# Mutating a minibinder against the Thoeris protein ThsB

Target, a ThsB TIR-like domain-containing protein: MKRRVFYSFHYQKDNWRVSQIRNIGAIEGNKIATDNEWEEVKRQGDLAIRYWINENLENRSCLIVLIGEETSTRKWVLYEIEEAWNRGMGVLGVYIENLKDNKGNFSQRGKNPFEKFNFQDDSFIPFSCIVPILDPEKFEMESFFTDLGGNSSYNIIGKNLEQYIEKAIEKRKGLGNIIKNV

Starting design, a 64-residue minibinder: MKKRNRKVLEELISLVKNEKDYKQVRKFIREKGEKDGDPDGQDVKELLAALDERYAQALREQNQ

Here is the predicted structure of the unmutated complex.
């Protein structure tokens, strides 16, 4: 059975980059709201946004944060991280700055959004150290030998995303502590 | 109703400040009851009662 996941990202900045990877393989992602659907939820206000997010997290096993340049500044991305982890979902990050936008441009690497959370117990282990992050740049030498250019981040993400999802789910099962945005 | 879903609705109730919020959260509680196949269940009744109490409190706060 496919894992059902929730992609969390900065829609306005990164939707083109995200569209490249959400159709990868045997992973069932959340339905991306049309611009009209998202505008309608936003028009209804903060409580509607919270309800919509929780409805879309339900019955999913993993949150995938697609980390672009400004992703860590988005309060709704941060809300999604907190809710997903605290409801028992796996959480992972994927750096996407080296996927091209619709103009063919890369972006700069954004800050790690998981650094904004602490466990609520007395653990000294930072939440950001627990969350698996798929970083295509760490595969750069392997990409050099196997990829013929252009879109090495896409290939690295495609080859590794399912493994990272399973890591994240397993990591969550091993930890019962909840997190809070600091 | 699943424990997490009830907790989410309880959090939304706590944030109700005006009539718009009240009507929205009432709709959400009823929608969740319908989705669960138990629109008149104990969770729904308790949440609607808690919402009414929260809204009454919000009205008292506005009249200060």
């Amino acid at each position: 059975m496919k894992r059902r996941v929730f992609y969390s990202f900065h829609y306005q900045k990164d939707n083109w980059r995200v569209s490249q990877i959400r159709n990868i393989g045997a992973i069932e992602g959340n339905k991306i709201a049309t611009d009209n659907e998202w505008e309608e939820v936003k028009r209804q206000g903060d409580l509607a946004i919270r309800y919509w997010i929780n409805e879309n997290l339900e019955n999913r096993s993993c949150l995938i944060v697609l980390i672009g340049e400004e992703t860590s500044t988005r309060k709704w991305v941060l809300y999604e991280i907190e809710e997903a982890w605290n409801r028992g979902m796996g959480v992972l990050g994927v750096y996407i700055e080296n996927l091209k936008d619709n103009k063919g441009n890369f972006s700069q690497r954004g800050k790690n959004p998981f650094e904004k959370f602490n466990f609520q117990d007395d653990s000294f282990i930072p939440f950001s150290c627990i969350v698996p992050i798929l970083d295509p740049e760490k595969f750069e030498m392997e990409s050099f030998f196997t990829d013929l250019g252009g879109n090495s981040s896409y290939n690295i993400i495609g080859k590794n995303l399912e493994q990272y999802i399973e890591k994240a789910i397993e990591k969550r099962k091993g930890l019962g502590n909840i997190i809070k945005n600091v | 109703m699943k424990k997490r879903n009830r907790k989410v609705l309880e959090e939304l109730i706590s944030l109700v400040k005006n009539e718009k919020d009240y009507k929205q959260v009432r709709k959400f509680i009823r929608e969740k009851g319908e989705k669960d196949g138990d629109p008149d269940g104990q969770d729904v009744k308790e949440l609607l009662a808690a919402l009414d109490e929260r809204y009454a409190q919000a009205l008292r706060e506005q009249n200060q």

The site on the target was mostly helical. L47, A48 and Y51 offered a nonpolar patch, bordered by Q44, R50 and N54. E55 and E58 formed an acidic edge next to N59, while E83, N86 and R87 lay on another helical stretch.

The binder approached with its first two helices, and the starting design served as the first lead. All structures and binding changes described here came from computational modelling, and none was measured.

## 1. L12I + K32F

The first mutant carried L12I + K32F, and its predicted binding was diminished relative to the starting design. L12, on binder helix 1, had rested against target L47, R50 and Y51. K32, on helix 2, had formed salt bridges with target E55 and E58.

The mutant could not be placed reliably, so its contacts were unknown. Isoleucine branches closer to the backbone than leucine, and phenylalanine has no charge to offer an acidic edge. Either change could have been responsible, and neither was kept.

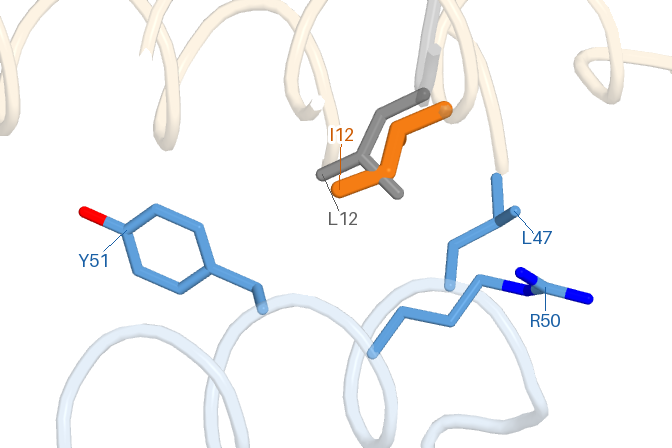
L12I near target L47, R50 and Y51, with the old side chain in gray, the new one in orange and target residues in blue. Here and below, any dashes link polar atoms that lie close in one sampled model; the description keeps to bonds found in a majority of the models.

## 2. N5H + L15Y

Variant N5H + L15Y was predicted to be strongly affinity-lowering. On binder helix 1, N5 had hydrogen-bonded to target E58, and L15 had lain against target L47 and R50. Both replacements introduced larger, ring-shaped side chains. With no dependable model of the complex, their effects could not be separated, and the starting design remained the current lead.

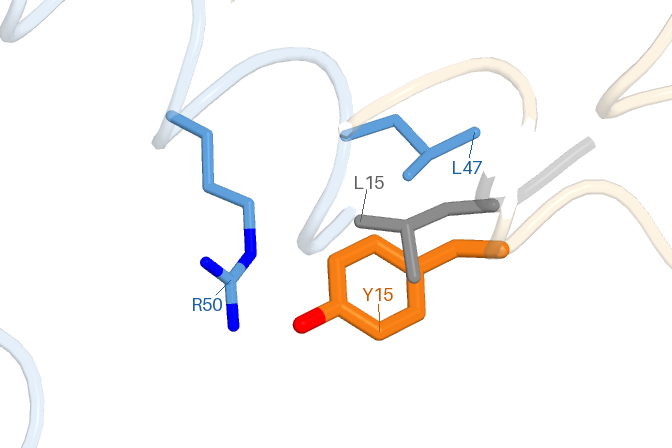
L15Y beside target L47 and R50.

## 3. R4Y + K32R

Once R4Y + K32R was made, the binder was predicted to grip the target far more tightly than the current lead did. R4, on binder helix 1, had formed a salt bridge with target E83, but it also pressed its positive charge against target R87. Y4 hydrogen-bonded to E83 and nestled against E83, N86 and R87. A neutral ring with a hydroxyl plausibly suited this mixed-charge surface, since it could engage the acid without repelling the arginine.

Binder R32 kept the lysine's salt bridges to target E55 and E58. This mutant alone could not divide the credit, and both mutations were carried forward in the new lead.

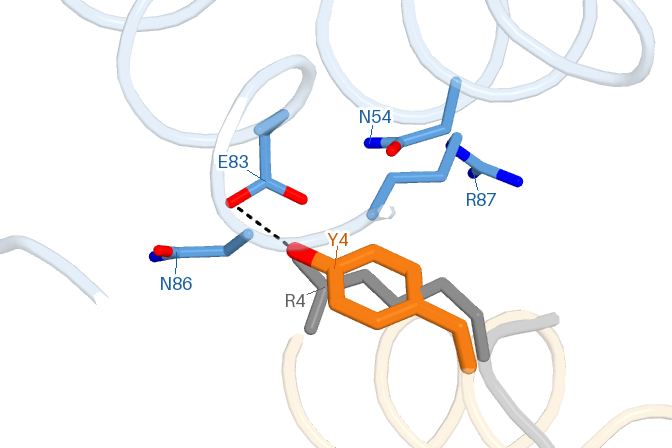
R4Y among target N54, E83, N86 and R87.

## 4. Q24N

With Q24N applied, predicted binding was essentially maintained. Q24, on binder helix 2, had hydrogen-bonded to the backbone of target Q44, and the shorter asparagine did the same. Binder K20 also came into contact with Q44. Either amide length apparently served here, and the current lead kept Q24.

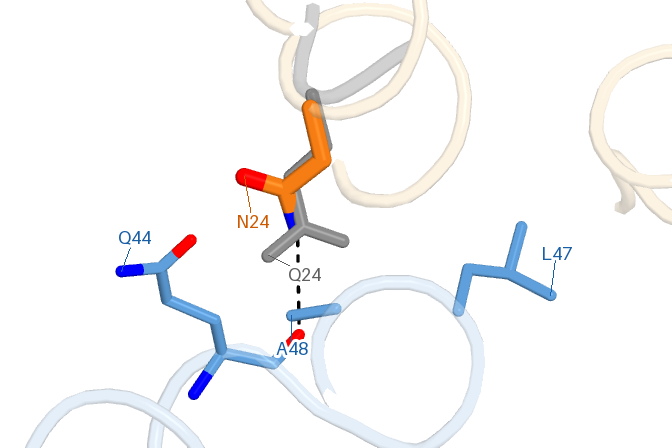
Q24N near target Q44, L47 and A48.

## 5. F28E

Modelled binding after F28E was far worse than that of the current lead. F28, on binder helix 2, had covered target A48 and Y51, and without it the model found no convincing arrangement of the complex. Burying a carboxylate against a nonpolar patch costs it water and offers little in return, which probably added to the loss of the ring. F28 stayed.

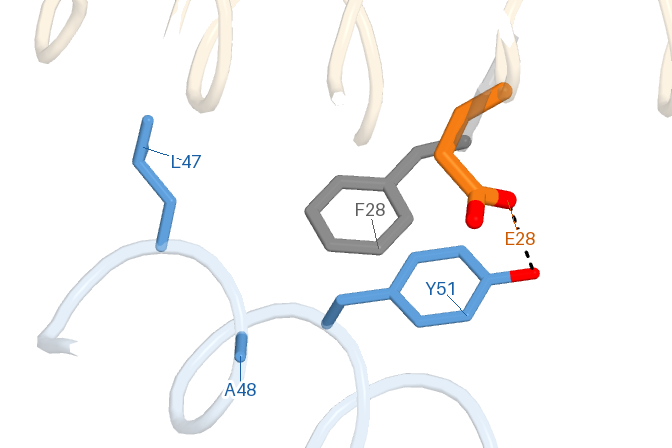
F28E facing target L47, A48 and Y51.

## 6. Y4R

The next mutant carried Y4R, and the model indicated that binding would be severely compromised. The restored arginine again sat against the like charge of target R87, while the tyrosine's contacts with E83 and N86 disappeared.

This reversion left binder R32 in place, so it isolated position 4. It pointed to the tyrosine as the main source of the predicted gain in mutant 3, and Y4 was retained.

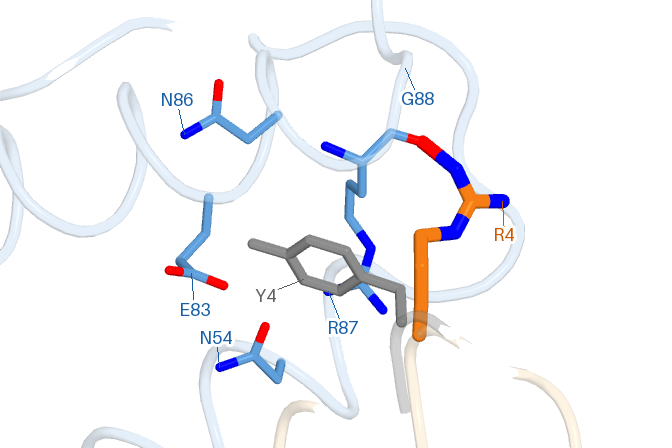
Y4R among target N54, E83, N86 and R87.

## 7. Y4Q + L15Y

Here Y4Q + L15Y was examined, and predicted binding was greatly diminished. Binder Q4 still touched target R87 but lost the hold on E83 and N86. Binder Y15 lay against target L47 and R50, as the leucine had.

Glutamine brings no positive charge, so repulsion from R87 could not explain this result. The missing ring at position 4 was a plausible cause, but the added bulk at position 15 may also have mattered. Neither mutation was kept.

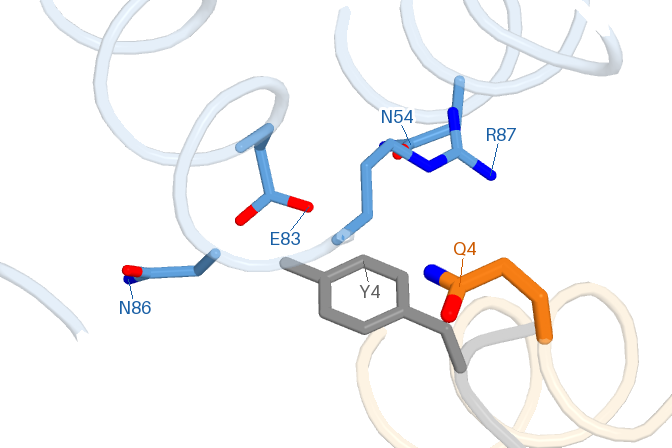
Y4Q near target N54, E83, N86 and R87.

## 8. V8I

Variant V8I came out as affinity-lowering in the model. Both side chains at this position on binder helix 1 touched target N54, but in the mutant binder Y4 no longer rested against target E83. Positions 4 and 8 lie one helical turn apart, so the extra carbon may have nudged the tyrosine out of its best position. The current lead kept V8.

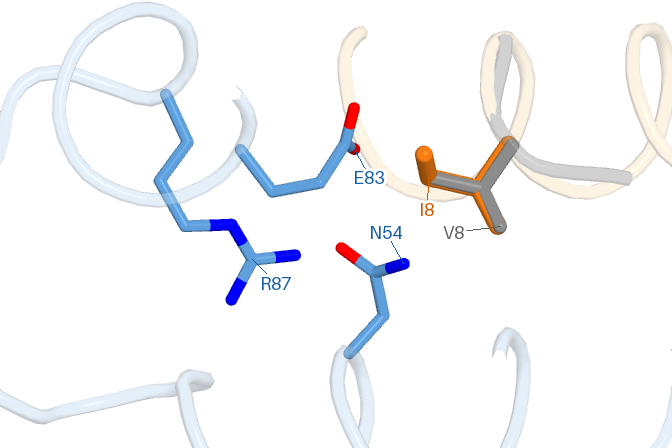
V8I beside target N54, E83 and R87.

## 9. N5L

Once N5L was made, the binder was expected to hold the target far more loosely than the current lead did. Binder N5 had hydrogen-bonded to target E58, whereas leucine only grazed target Y51 and E55. The two side chains are similar in size, so the likely loss was the amide's ability to donate a hydrogen bond, with little packing gained in exchange. N5 stayed.

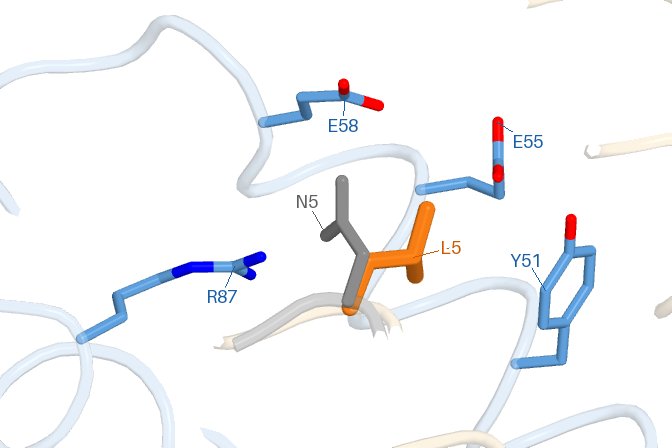
N5L near target Y51, E55, E58 and R87.

## 10. R32Q

With R32Q applied, computed binding was reduced. The salt bridges from binder helix 2 to target E55 and E58 vanished, and glutamine merely brushed target Y51. Lysine and arginine had both paired with these acids, which suggested that the position needed a long, positively charged side chain. R32 was retained.

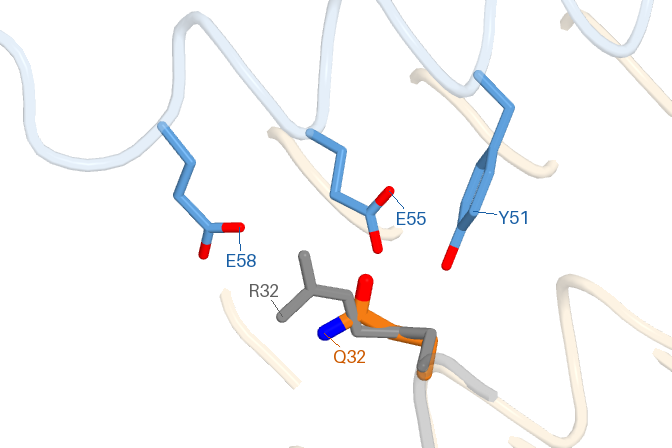
R32Q near target Y51, E55 and E58.

## 11. F28I

Predicted binding after F28I was worse than that of the current lead. Binder I28 kept contact with target Y51 but no longer reached A48. The penalty was smaller than with glutamate, consistent with nonpolar character doing part of the job and the broad phenylalanine ring doing the rest. F28 remained.

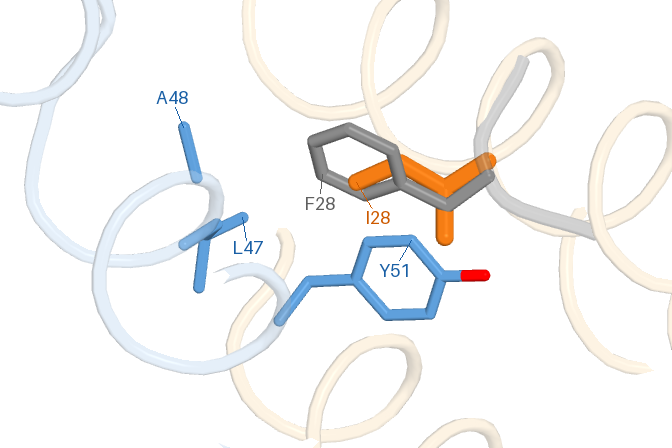
F28I facing target L47, A48 and Y51.

## 12. K35E

For K35E, the prediction was that binding would be compromised. K35, on binder helix 2, had formed a salt bridge with target E55. Glutamate instead put a negative charge near both E55 and E58. Attraction had become repulsion, which probably explained the result, and the current lead kept K35.

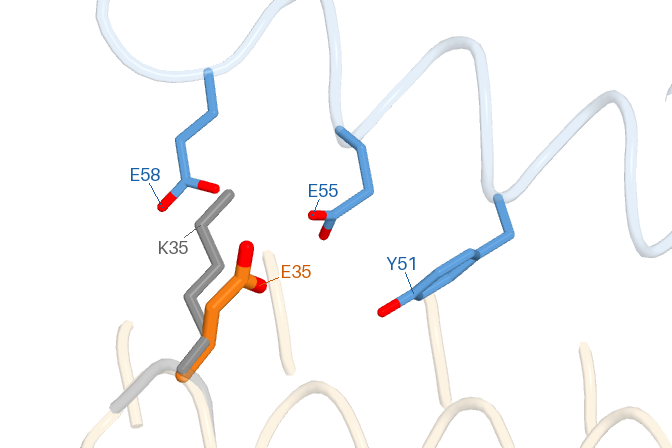
K35E near target Y51, E55 and E58.

## 13. Y4K + F28M

Here Y4K + F28M was examined, and modelled binding fell sharply. The mutant had no trustworthy placement on the target. It lacked both the binder ring that had met target E83, N86 and R87 and the one that had covered A48 and Y51. Lysine may also have been repelled by R87, and flexible methionine may have covered the patch less well. Their shares could not be separated, and neither was kept.

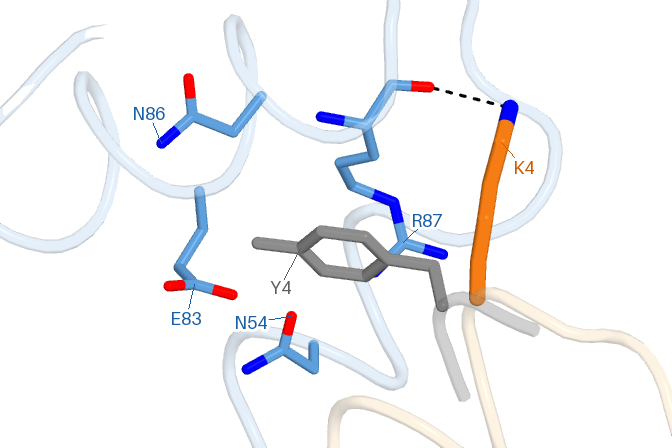
Y4K near target N54, E83, N86 and R87.

## 14. Q62N

Variant Q62N was predicted to be affinity-enhancing. Position 62 lay on binder helix 3, near the end of the chain, and neither glutamine nor asparagine made a lasting contact with the target. The contacts therefore did not explain the gain. The mutant became the current lead, with N62 joining Y4 and R32.

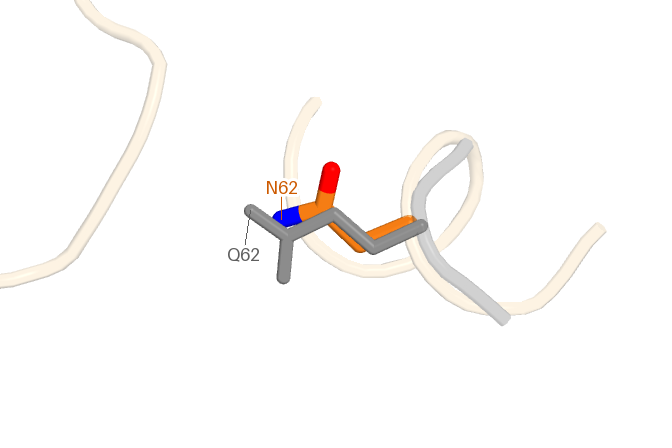
Q62N, with no target residue close enough to be drawn.

## 15. E11Y + D21H

Once E11Y + D21H was made, the binder's predicted grip was far looser than that of the current lead. In the lead, E11 on binder helix 1 formed a salt bridge with target R50, although it also sat near the like charge of E83. Y11 only leaned against R50, and binder L15 lost its own contact with that arginine. On binder helix 2, H21 touched target L47 as D21 had.

The visible disruption centred on R50, but the histidine could not be excluded as a cause. Both mutations were dropped.

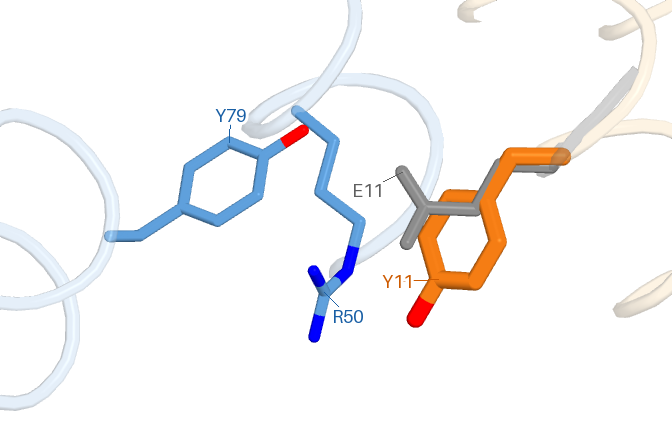
E11Y beside target R50 and Y79.

## 16. E11A + Q24E

With E11A + Q24E applied, binding was expected to be reduced. Binder A11 lost the salt bridge to target R50 and made no stable contact. Binder E24 only skimmed target Q44, L47 and A48, giving up the hydrogen bond to the Q44 backbone, as might be expected when a charged carboxylate replaces an amide donor.

Binder K20 picked up a hydrogen bond to that backbone, apparently without making up the difference. Either mutation could have contributed, and the current lead stood.

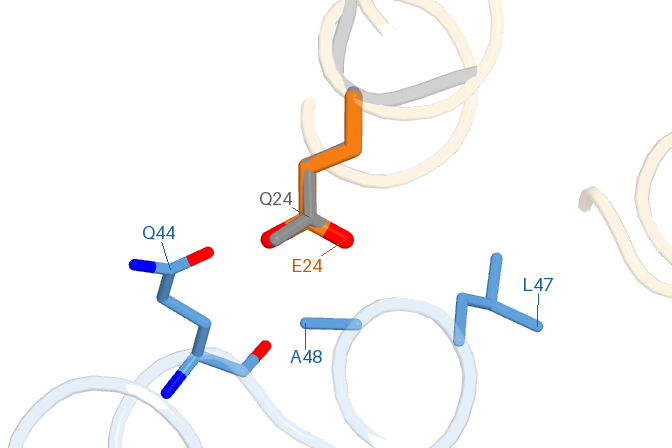
Q24E near target Q44, L47 and A48.

## 17. K35V

Computed binding after K35V was worse than that of the current lead. In this lead, binder K35 paired with target E55 and E58, whereas valine made no persistent contact. Binder K2 gained a salt bridge to E58, but binder E11 lost its bridge to R50.

Both a neutral and an acidic replacement had now lowered predicted binding, suggesting that the lysine's positive charge was useful in itself. K35 was retained.

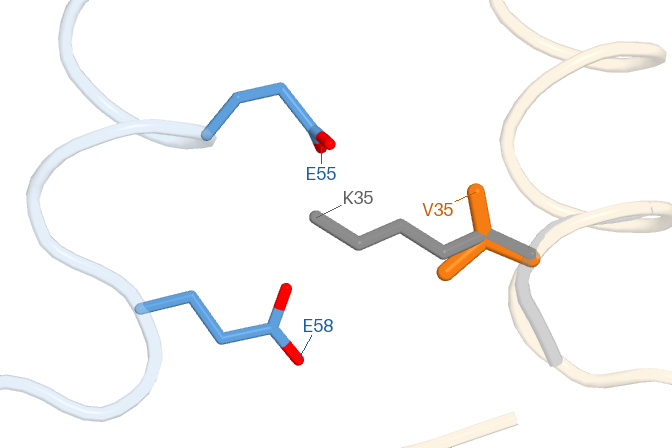
K35V near target E55 and E58.

## The final design

The best design overall carried R4Y + K32R + Q62N. Its interface was modelled with confidence, and its predicted binding was far better than that of the starting design.

Final sequence: MKKYNRKVLEELISLVKNEKDYKQVRKFIRERGEKDGDPDGQDVKELLAALDERYAQALRENNQ

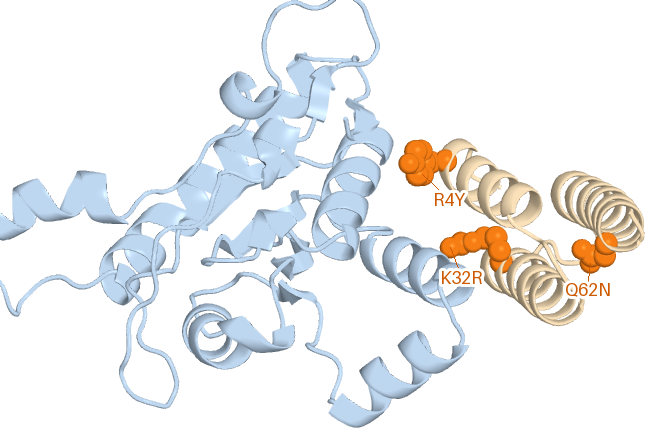
The whole final complex, with the target in pale blue, the binder in pale orange and the side chains that differ from the start as orange spheres.

## What this target wants from a binder

The predictions favored tyrosine at binder position 4, lying against target E83, N86 and R87 and hydrogen-bonding to E83. Arginine there was strongly disfavored, and lysine and glutamine appeared only in double mutants that fared poorly. One turn away, valine suited position 8 better than isoleucine.

Over the target's nonpolar patch, the predictions favored phenylalanine at binder position 28 over isoleucine, and especially over glutamate. Binder L9, L12 and L15 completed the packing around target L47, R50 and Y51, though none was mutated alone.

Along the acidic edge of target E55 and E58, the predictions favored positive charges at binder positions 32 and 35. They also favored asparagine at position 5, which hydrogen-bonded to target E58 and R87 in the final model. An amide at binder position 24 served the Q44 backbone, while glutamate at position 11 appeared useful opposite R50, on evidence from double mutants only. N62 was favored for reasons the contacts did not reveal.

The changes to avoid, by these predictions, were removing either binder ring at positions 4 and 28, putting a negative charge on the nonpolar patch or beside E55 and E58, and trading a hydrogen bond or salt bridge for a side chain that scarcely reached the target.